Side-chain replacements in a nanobody against an acyl carrier protein

The starting design is a nanobody modelled against the acyl carrier protein of Mycolicibacterium rhodesiae. Nothing here is measured: structures and binding effects alike are computed predictions.

Target sequence: MRYSTGSTPFLRPKPNNPNHTEGTTMETKALIQLDLVDWLIDRVAAYLNADPDTIETDKPFGDYGLDSVFALSLCTDLEYEFRILAEPTLAWDYPTIDDMAGHLTEDLGV

Starting nanobody: DVQLQASGGGSVQAGGSLRLSCVASQNFSSSKGMGWYRQVPGSQRERVALIGDDYTHYAGSVEGRFTISRDNAKNSIYLQMNNLKPEDSAVYYCRARYKKIYWGQGTQVTVSS

Folding the sequences together gives this model.
């Protein structure tokens, strides 16, 4: 089964890209992280039934009152949406949107 | 608190050009990304163009026709829109992410055929 619609829906090579570079470039990684941050904002807002514009990306999940149910559902959603296999401790180890997105994009390979 | 002021919308015939501007009240060095989004009534806002320190990105429907740029000294971003089409008609919003998301007021772009 093909997970993720391929990383290309988030990014497309510019017409002037002179080489078909394998792996993720710095520009590509930054755009993936930005998409992941936006997605995480939406997930936190949805779980809290809150306006996404009120979500602070440097605020710990525990300060919102988010619990292990959120953390586990997040791991499931990350696998479906991004093909990211997340450890169950992810939200504990990386307890803000910024921390989590930064960590997850480090694993994309450069 | 961050204020975003957008301007430059208007009416133009197909094939024409417009330039949108957005001024932020806070230094871009603390921003985690800025961009332009647009919304047609009855639809969600869609991403048009993004700019950060190390990247630019465009929606496929505008690539090659629109150019995002920024002037850090003026805390401003711009969207140069060339070869406009009727399907580009929308309300355009600038967006900045600092600790949280901020939106400017919309500016209407209307492209007549």
């Amino acid at each position: 089964m093909r997970y993720s619609t391929g990383s290309t829906p988030f990014l497309r090579p510019k017409p002037n890209n002179p080489n078909h570079t394998e792996g993720t470039t710095m520009e590509t990684k930054a755009l993936i992280q930005l998409d992941l941050v936006d997605w995480l904002i939406d997930r936190v807002a949805a779980y809290l039934n809150a306006d996404p514009d009120t979500i602070e990306t440097d605020k710990p999940f525990g300060d919102y009152g988010l619990d292990s149910v959120f953390a586990l559902s997040l791991c499931t959603d990350l696998e479906y949406e991004f093909r990211i296999l997340a450890e169950p401790t992810l939200a504990w180890d990386y307890p803000t949107i910024d921390d989590m997105a930064g960590h997850l994009t480090e694993d994309l390979g450069v | 608190d961050v204020q975003l002021q957008a301007s430059g919308g208007g009416s133009v015939q197909a094939g024409g050009s417009l330039r949108l501007s957005c001024v932020a009240s806070q230094n871009f060095s603390s921003s985690k990304g800025m961009g332009w989004y647009r919304q047609v009534p009855g639809s969600q806002r869609e991403r048009v163009a993004l700019i950060g320190d190390d990247y630019t990105h465009y929606a496929g429907s505008v690539e090659g026709r629109f150019t995002i740029s920024r002037d850090n000294a003026k805390n401003s971003i711009y969207l140069q829109m060339n070869n406009l089409k009727p399907e580009d008609s929308a309300v355009y919003y600038c967006r900045a992410r600092y600790k949280k998301i901020y939106w400017g007021q919309g500016t209407q772009v209307t492209v007549s055929s």

Numbering is sequential along each chain, with no antibody scheme, and residues are the binder's unless marked as the target's. In CDR2, Tyr55 lies across target Glu27, Ala30, Leu31 and Leu34, a helical patch that His57 also touches. Arg47 and Arg95 pair with target Asp38, and Lys32 and Arg97 with target Asp98. In CDR3, Lys99 and Lys100 follow the target loop from Glu56 to Asp58, while Ile101 rests on target Ile41. This design serves as the current lead until a variant improves on it.

1. Should Tyr98 to Val with Ile101 to Leu bind worse than the current lead, or better? Worse, by prediction, so neither is kept. Position 98 only grazes the target either way, but leucine loses isoleucine's contact with target Ile41. The nanobody shifts, breaking salt bridges from Lys32 and Arg47. Shape at 101 may matter, though the two replacements cannot be separated.

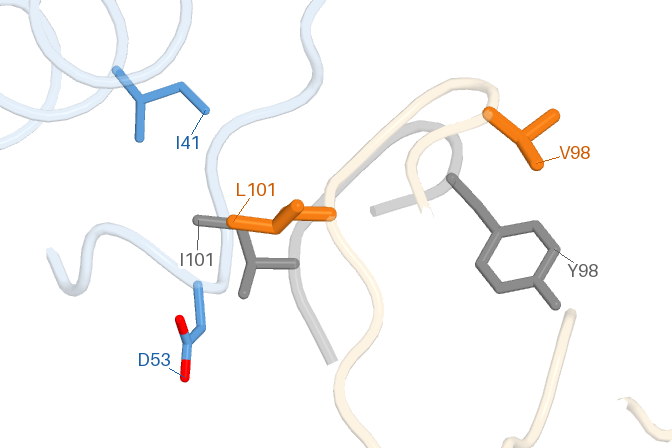
Ile101 to Leu and Tyr98 to Val near target Ile41 and Asp53, with old side chains gray, new ones orange and target residues blue. Dashes in these pictures mark polar contacts in a single prediction; the text goes by what most predictions agree on, which may be fewer bonds.

2. Would Tyr55 to Glu with Tyr98 to Gln help or hinder binding? Neither, in the model, and the lead stands. Glu55 leaves the helical patch for target Met26, while position 98 stays peripheral. New backbone hydrogen bonds to target Thr24 in the shifted pose may offset bonds lost by Arg47 and Trp103.

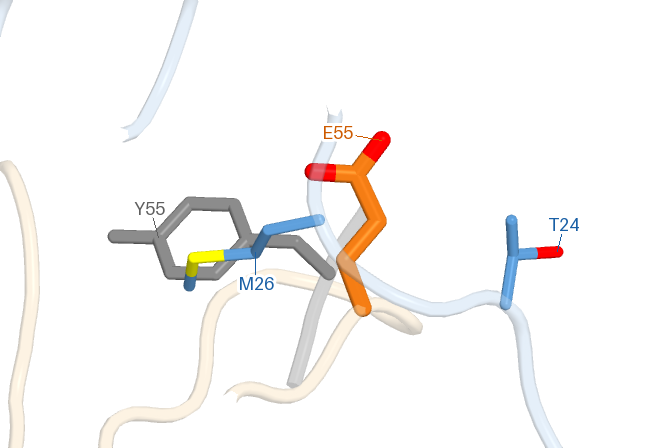
Tyr55 to Glu near target Thr24 and Met26, with the old binder laid onto the new pose.

3. Does the Tyr55 to Ile variant bind more tightly? Yes, it is predicted to, and it becomes the current lead. Isoleucine still covers target Glu27, Ala30 and Leu31, while Leu50 takes up target Leu34. Arg45 gains a backbone hydrogen bond to target Ser4, although Arg47 and Arg97 lose salt bridges. A smaller hydrophobic side chain seems to suit this largely nonpolar patch.

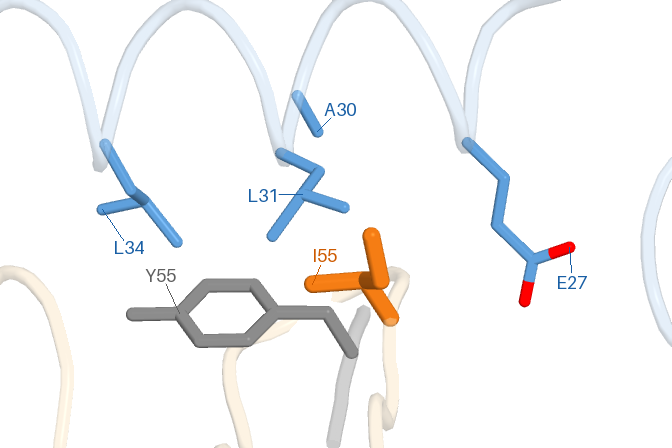
Tyr55 to Ile beside target Glu27, Ala30, Leu31 and Leu34.

4. What should Phe28 to Ile with His57 to Asp do to binding? They are expected to strengthen it, and both carry forward. Position 28 has no lasting target contact before or after. Asp57 keeps histidine's contact with target Leu31 and adds a salt bridge to target Lys14, a plausible but unisolated source of the gain.

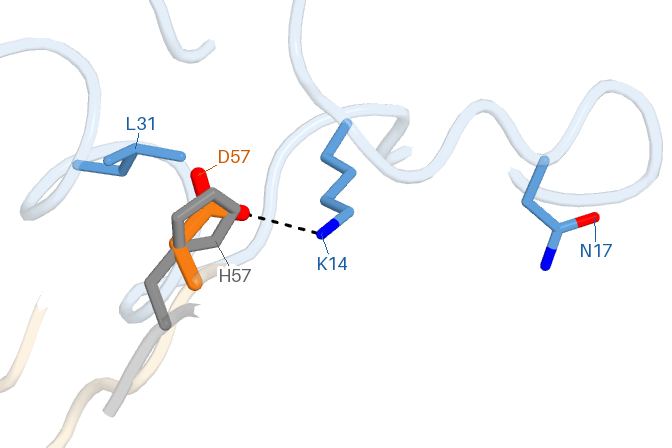
His57 to Asp with target Lys14, Asn17 and Leu31.

5. Should Leu50 to Pro with Ile101 to Tyr bind better or worse than the current lead? The prediction is far worse, and both are dropped. Proline gives up target Leu34 and may distort the binder's strand. Tyr101 stays on target Ile41 and hydrogen-bonds to target Asp38, but leaves target Tyr3 and Asp53. Arg97, paired with target Asp38 in the lead, switches to target Asp98.

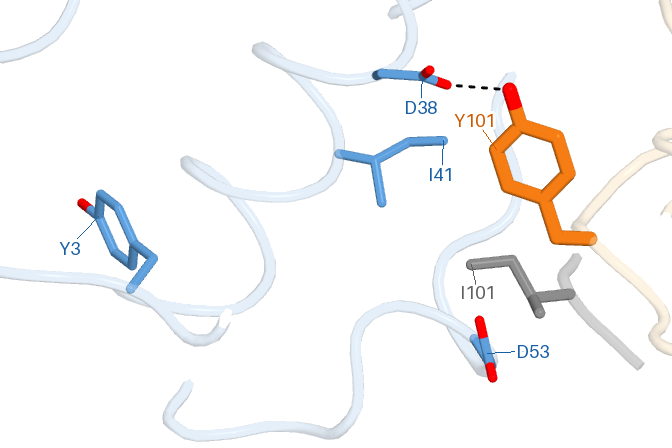
Ile101 to Tyr among target Tyr3, Asp38, Ile41 and Asp53.

6. Would Arg95 to Tyr with Arg97 to His leave the nanobody a weaker binder or a stronger one? Much weaker, as computed, so the lead stays. Both arginines pair with target Asp38, whereas Tyr95 merely brushes target Leu34 and His97 hydrogen-bonds to target Thr57 in a shifted pose. Removing positive charge beside the aspartate is a likely cause.

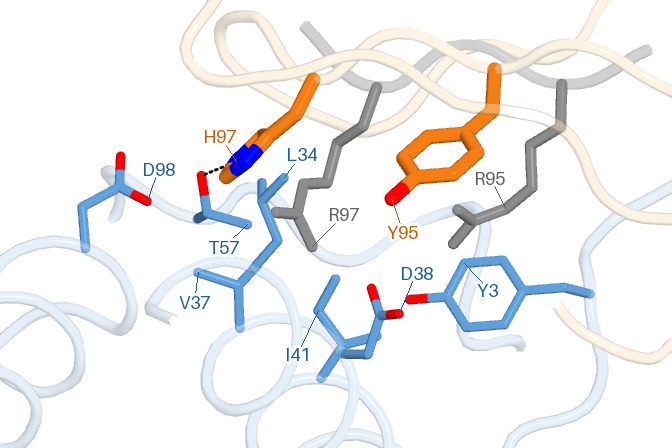
Arg95 to Tyr and Arg97 to His with target residues including Leu34, Asp38 and Thr57.

7. Does Arg97 to Tyr with Tyr98 to Arg give tighter binding? No, predicted binding is far weaker, and the pair is discarded. Tyr97 lies against target Val37 and Ile41 but offers target Asp38 a neutral hydrogen bond in place of a salt bridge. Arg98 finds no stable partner, so its charge apparently cannot compensate.

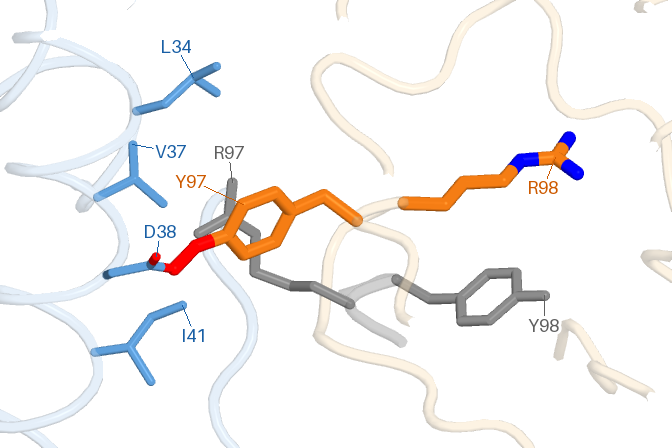
Arg97 to Tyr and Tyr98 to Arg near target Leu34, Val37, Asp38 and Ile41.

8. What can be expected of Asp54 to Thr with Ile55 to Val? Probably no change in modelled binding, and the lead remains. Position 54 only skims the target in both forms. Val55 retains just target Glu27 from the helical patch, and the contacts do not explain why that loss is tolerated.

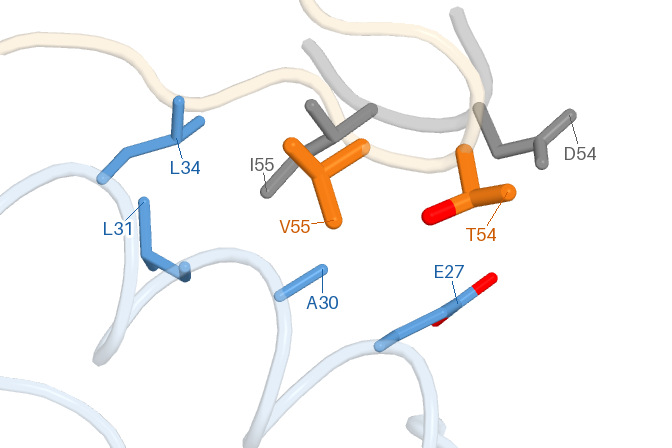
Asp54 to Thr and Ile55 to Val beside target Glu27, Ala30, Leu31 and Leu34.

9. How should Lys100 to His compare with the current lead? It is predicted to bind far worse and is not kept. Both side chains rest against target Glu56, so the contacts leave the drop unexplained. Lysine's positive charge may suit this acidic loop better than a mostly neutral ring.

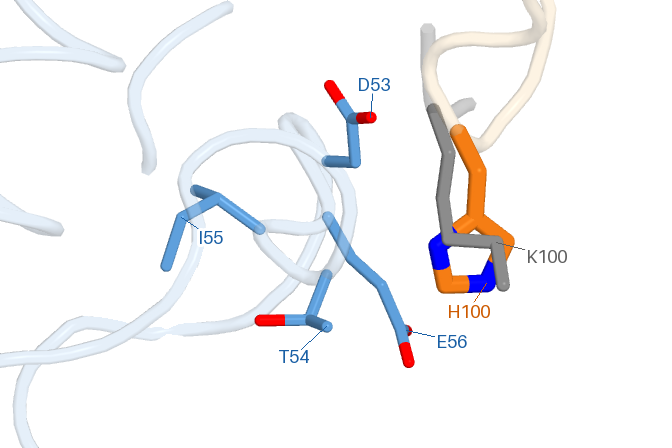
Lys100 to His with target Asp53, Thr54, Ile55 and Glu56.

10. Would Arg97 to Asn with Ile101 to Arg improve or impair binding? Neither, by prediction, so the lead is unchanged. Asn97 lets go of the target, but in the shifted pose Arg101 pairs with target Asp38 and Asp42 while still touching target Ile41. One arginine may be standing in for the other.

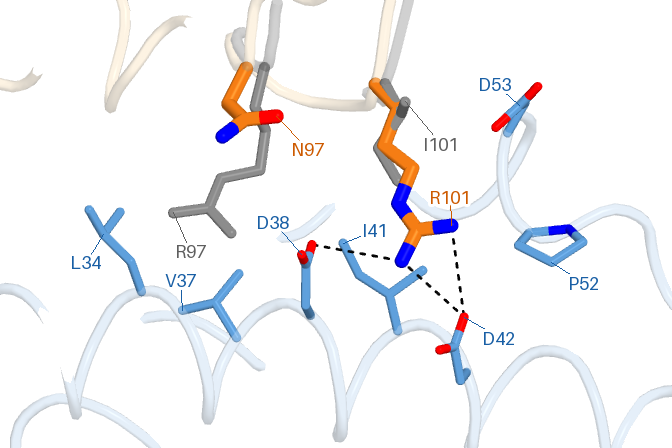
Arg97 to Asn and Ile101 to Arg with target residues including Asp38, Ile41 and Asp42.

11. Does Gly52 to Val with Arg95 to Asn bind more tightly than the current lead? Yes, in the model, and both replacements are kept. Val52 lightly touches target Ala30 and Leu34, where glycine makes no lasting contact. Asn95 gives up arginine's bonds to target Tyr3 and Asp38, but Arg97 still pairs with that aspartate, and Lys32 gains a hydrogen bond to target Thr57. Neither replacement can be credited alone.

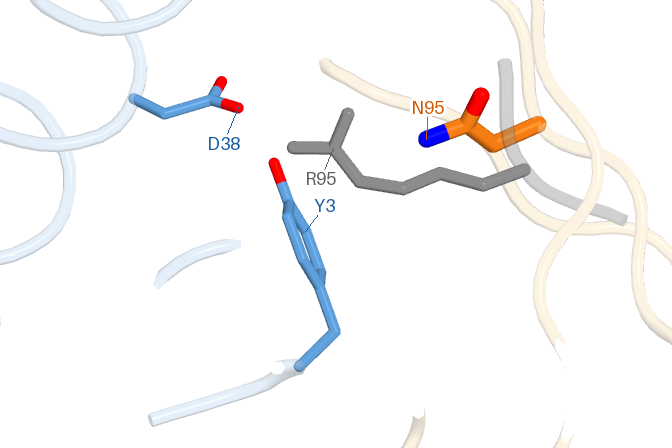
Arg95 to Asn near target Tyr3 and Asp38.

12. What should Thr56 to Leu with Asn95 to Arg do to binding? They are expected to weaken it, and neither is retained. Position 56 stays off the target. Arg95 regains its salt bridge to target Asp38, but Lys32, Asp57 and Trp103 lose polar contacts, which may outweigh it.

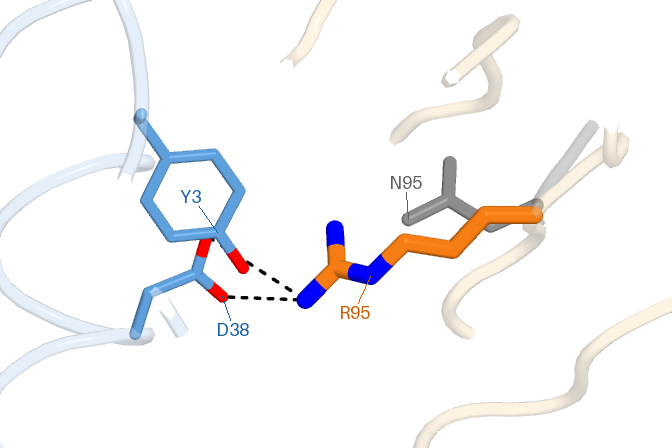
Asn95 to Arg near target Tyr3 and Asp38.

13. Should Leu50 to Ser bind worse than the current lead, or better? Worse, as computed, so leucine stays. Small, polar serine scarcely reaches target Leu34, probably sacrificing a useful hydrophobic contact. The framework gains contacts near the target's N terminus, but Arg45 approaches the like-charged target Arg2, and salt bridges to target Asp35 and Lys14 disappear.

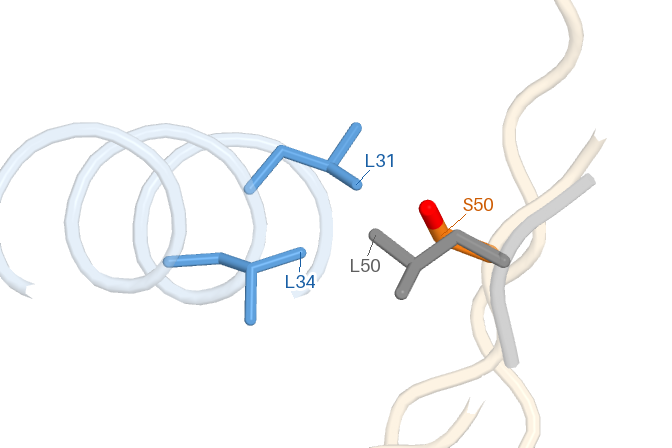
Leu50 to Ser beside target Leu31 and Leu34.

14. Would Lys100 to Arg tighten or loosen the nanobody's hold on the target? Neither, in the model, and lysine remains. Arginine keeps contact with target Thr54 and turns the contact with target Glu56 into a salt bridge. Together with the histidine result, this suggests that either long, positive side chain serves.

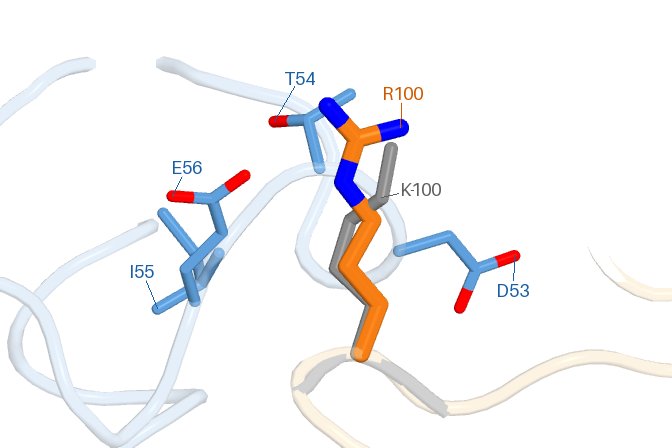
Lys100 to Arg with target Asp53, Thr54, Ile55 and Glu56.

15. Does Ile55 to Val alone give tighter binding? No, predicted binding is essentially unchanged, and isoleucine stays. Both branched side chains touch target Glu27 and Leu31. Asp57 loses its salt bridge to target Lys14, which suggests that this bond is not essential.

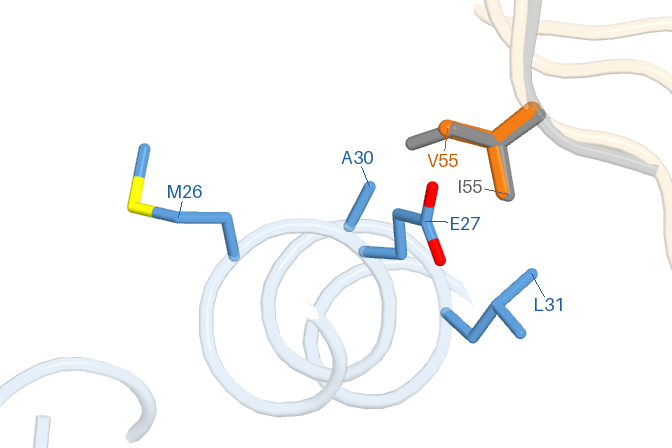
Ile55 to Val beside target Met26, Glu27, Ala30 and Leu31.

16. What, if anything, should Leu50 to Tyr do to binding? It is expected to weaken it, and the lead stands. Tyrosine still meets target Leu34, but Ile55 loses target Leu31, perhaps because the larger ring disturbs the neighbouring fit.

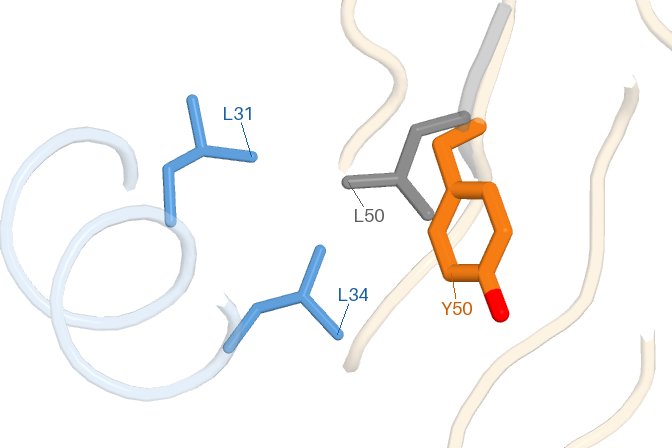
Leu50 to Tyr beside target Leu31 and Leu34.

The best design overall is variant 11, carrying Phe28 to Ile, Gly52 to Val, Tyr55 to Ile, His57 to Asp and Arg95 to Asn. It is predicted to bind far better than the start, with a confidently modelled interface.

Final nanobody: DVQLQASGGGSVQAGGSLRLSCVASQNISSSKGMGWYRQVPGSQRERVALIVDDITDYAGSVEGRFTISRDNAKNSIYLQMNNLKPEDSAVYYCNARYKKIYWGQGTQVTVSS

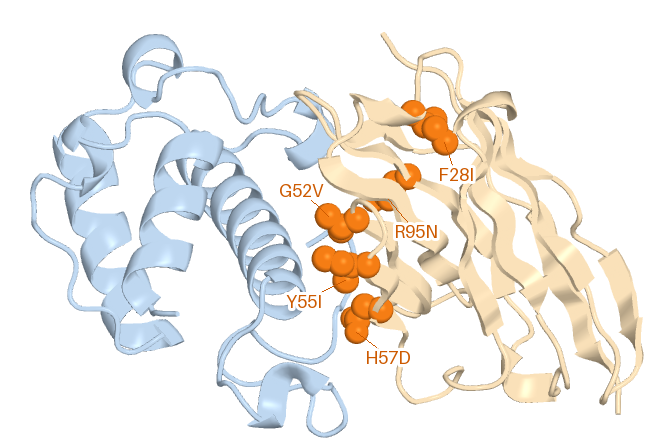
The whole final complex, with the target pale blue, the binder pale orange and side chains that differ from the start as orange spheres.

Against the helical patch around target Leu31 and Leu34, the predictions favor moderately sized aliphatic side chains: leucine at 50, and isoleucine or valine at 55. Around it they favor complementary charge, with Arg97 facing target Asp38, Arg47 facing target Asp35, Lys32 facing target Asp98, and lysine or arginine at 100 beside target Glu56. Asp57, Val52 and Asn95 are favored too, though each arrives as part of a pair.

The modelled interface also rests on Ile101 against target Ile41, Lys99's backbone bonds to target Thr57, and framework contacts with target Tyr3 and Ser4. The predictions argue against serine or tyrosine at 50, and probably proline, against histidine at 100, and, on the evidence of paired replacements, against removing Arg97 without adding a positive side chain that reaches target Asp38.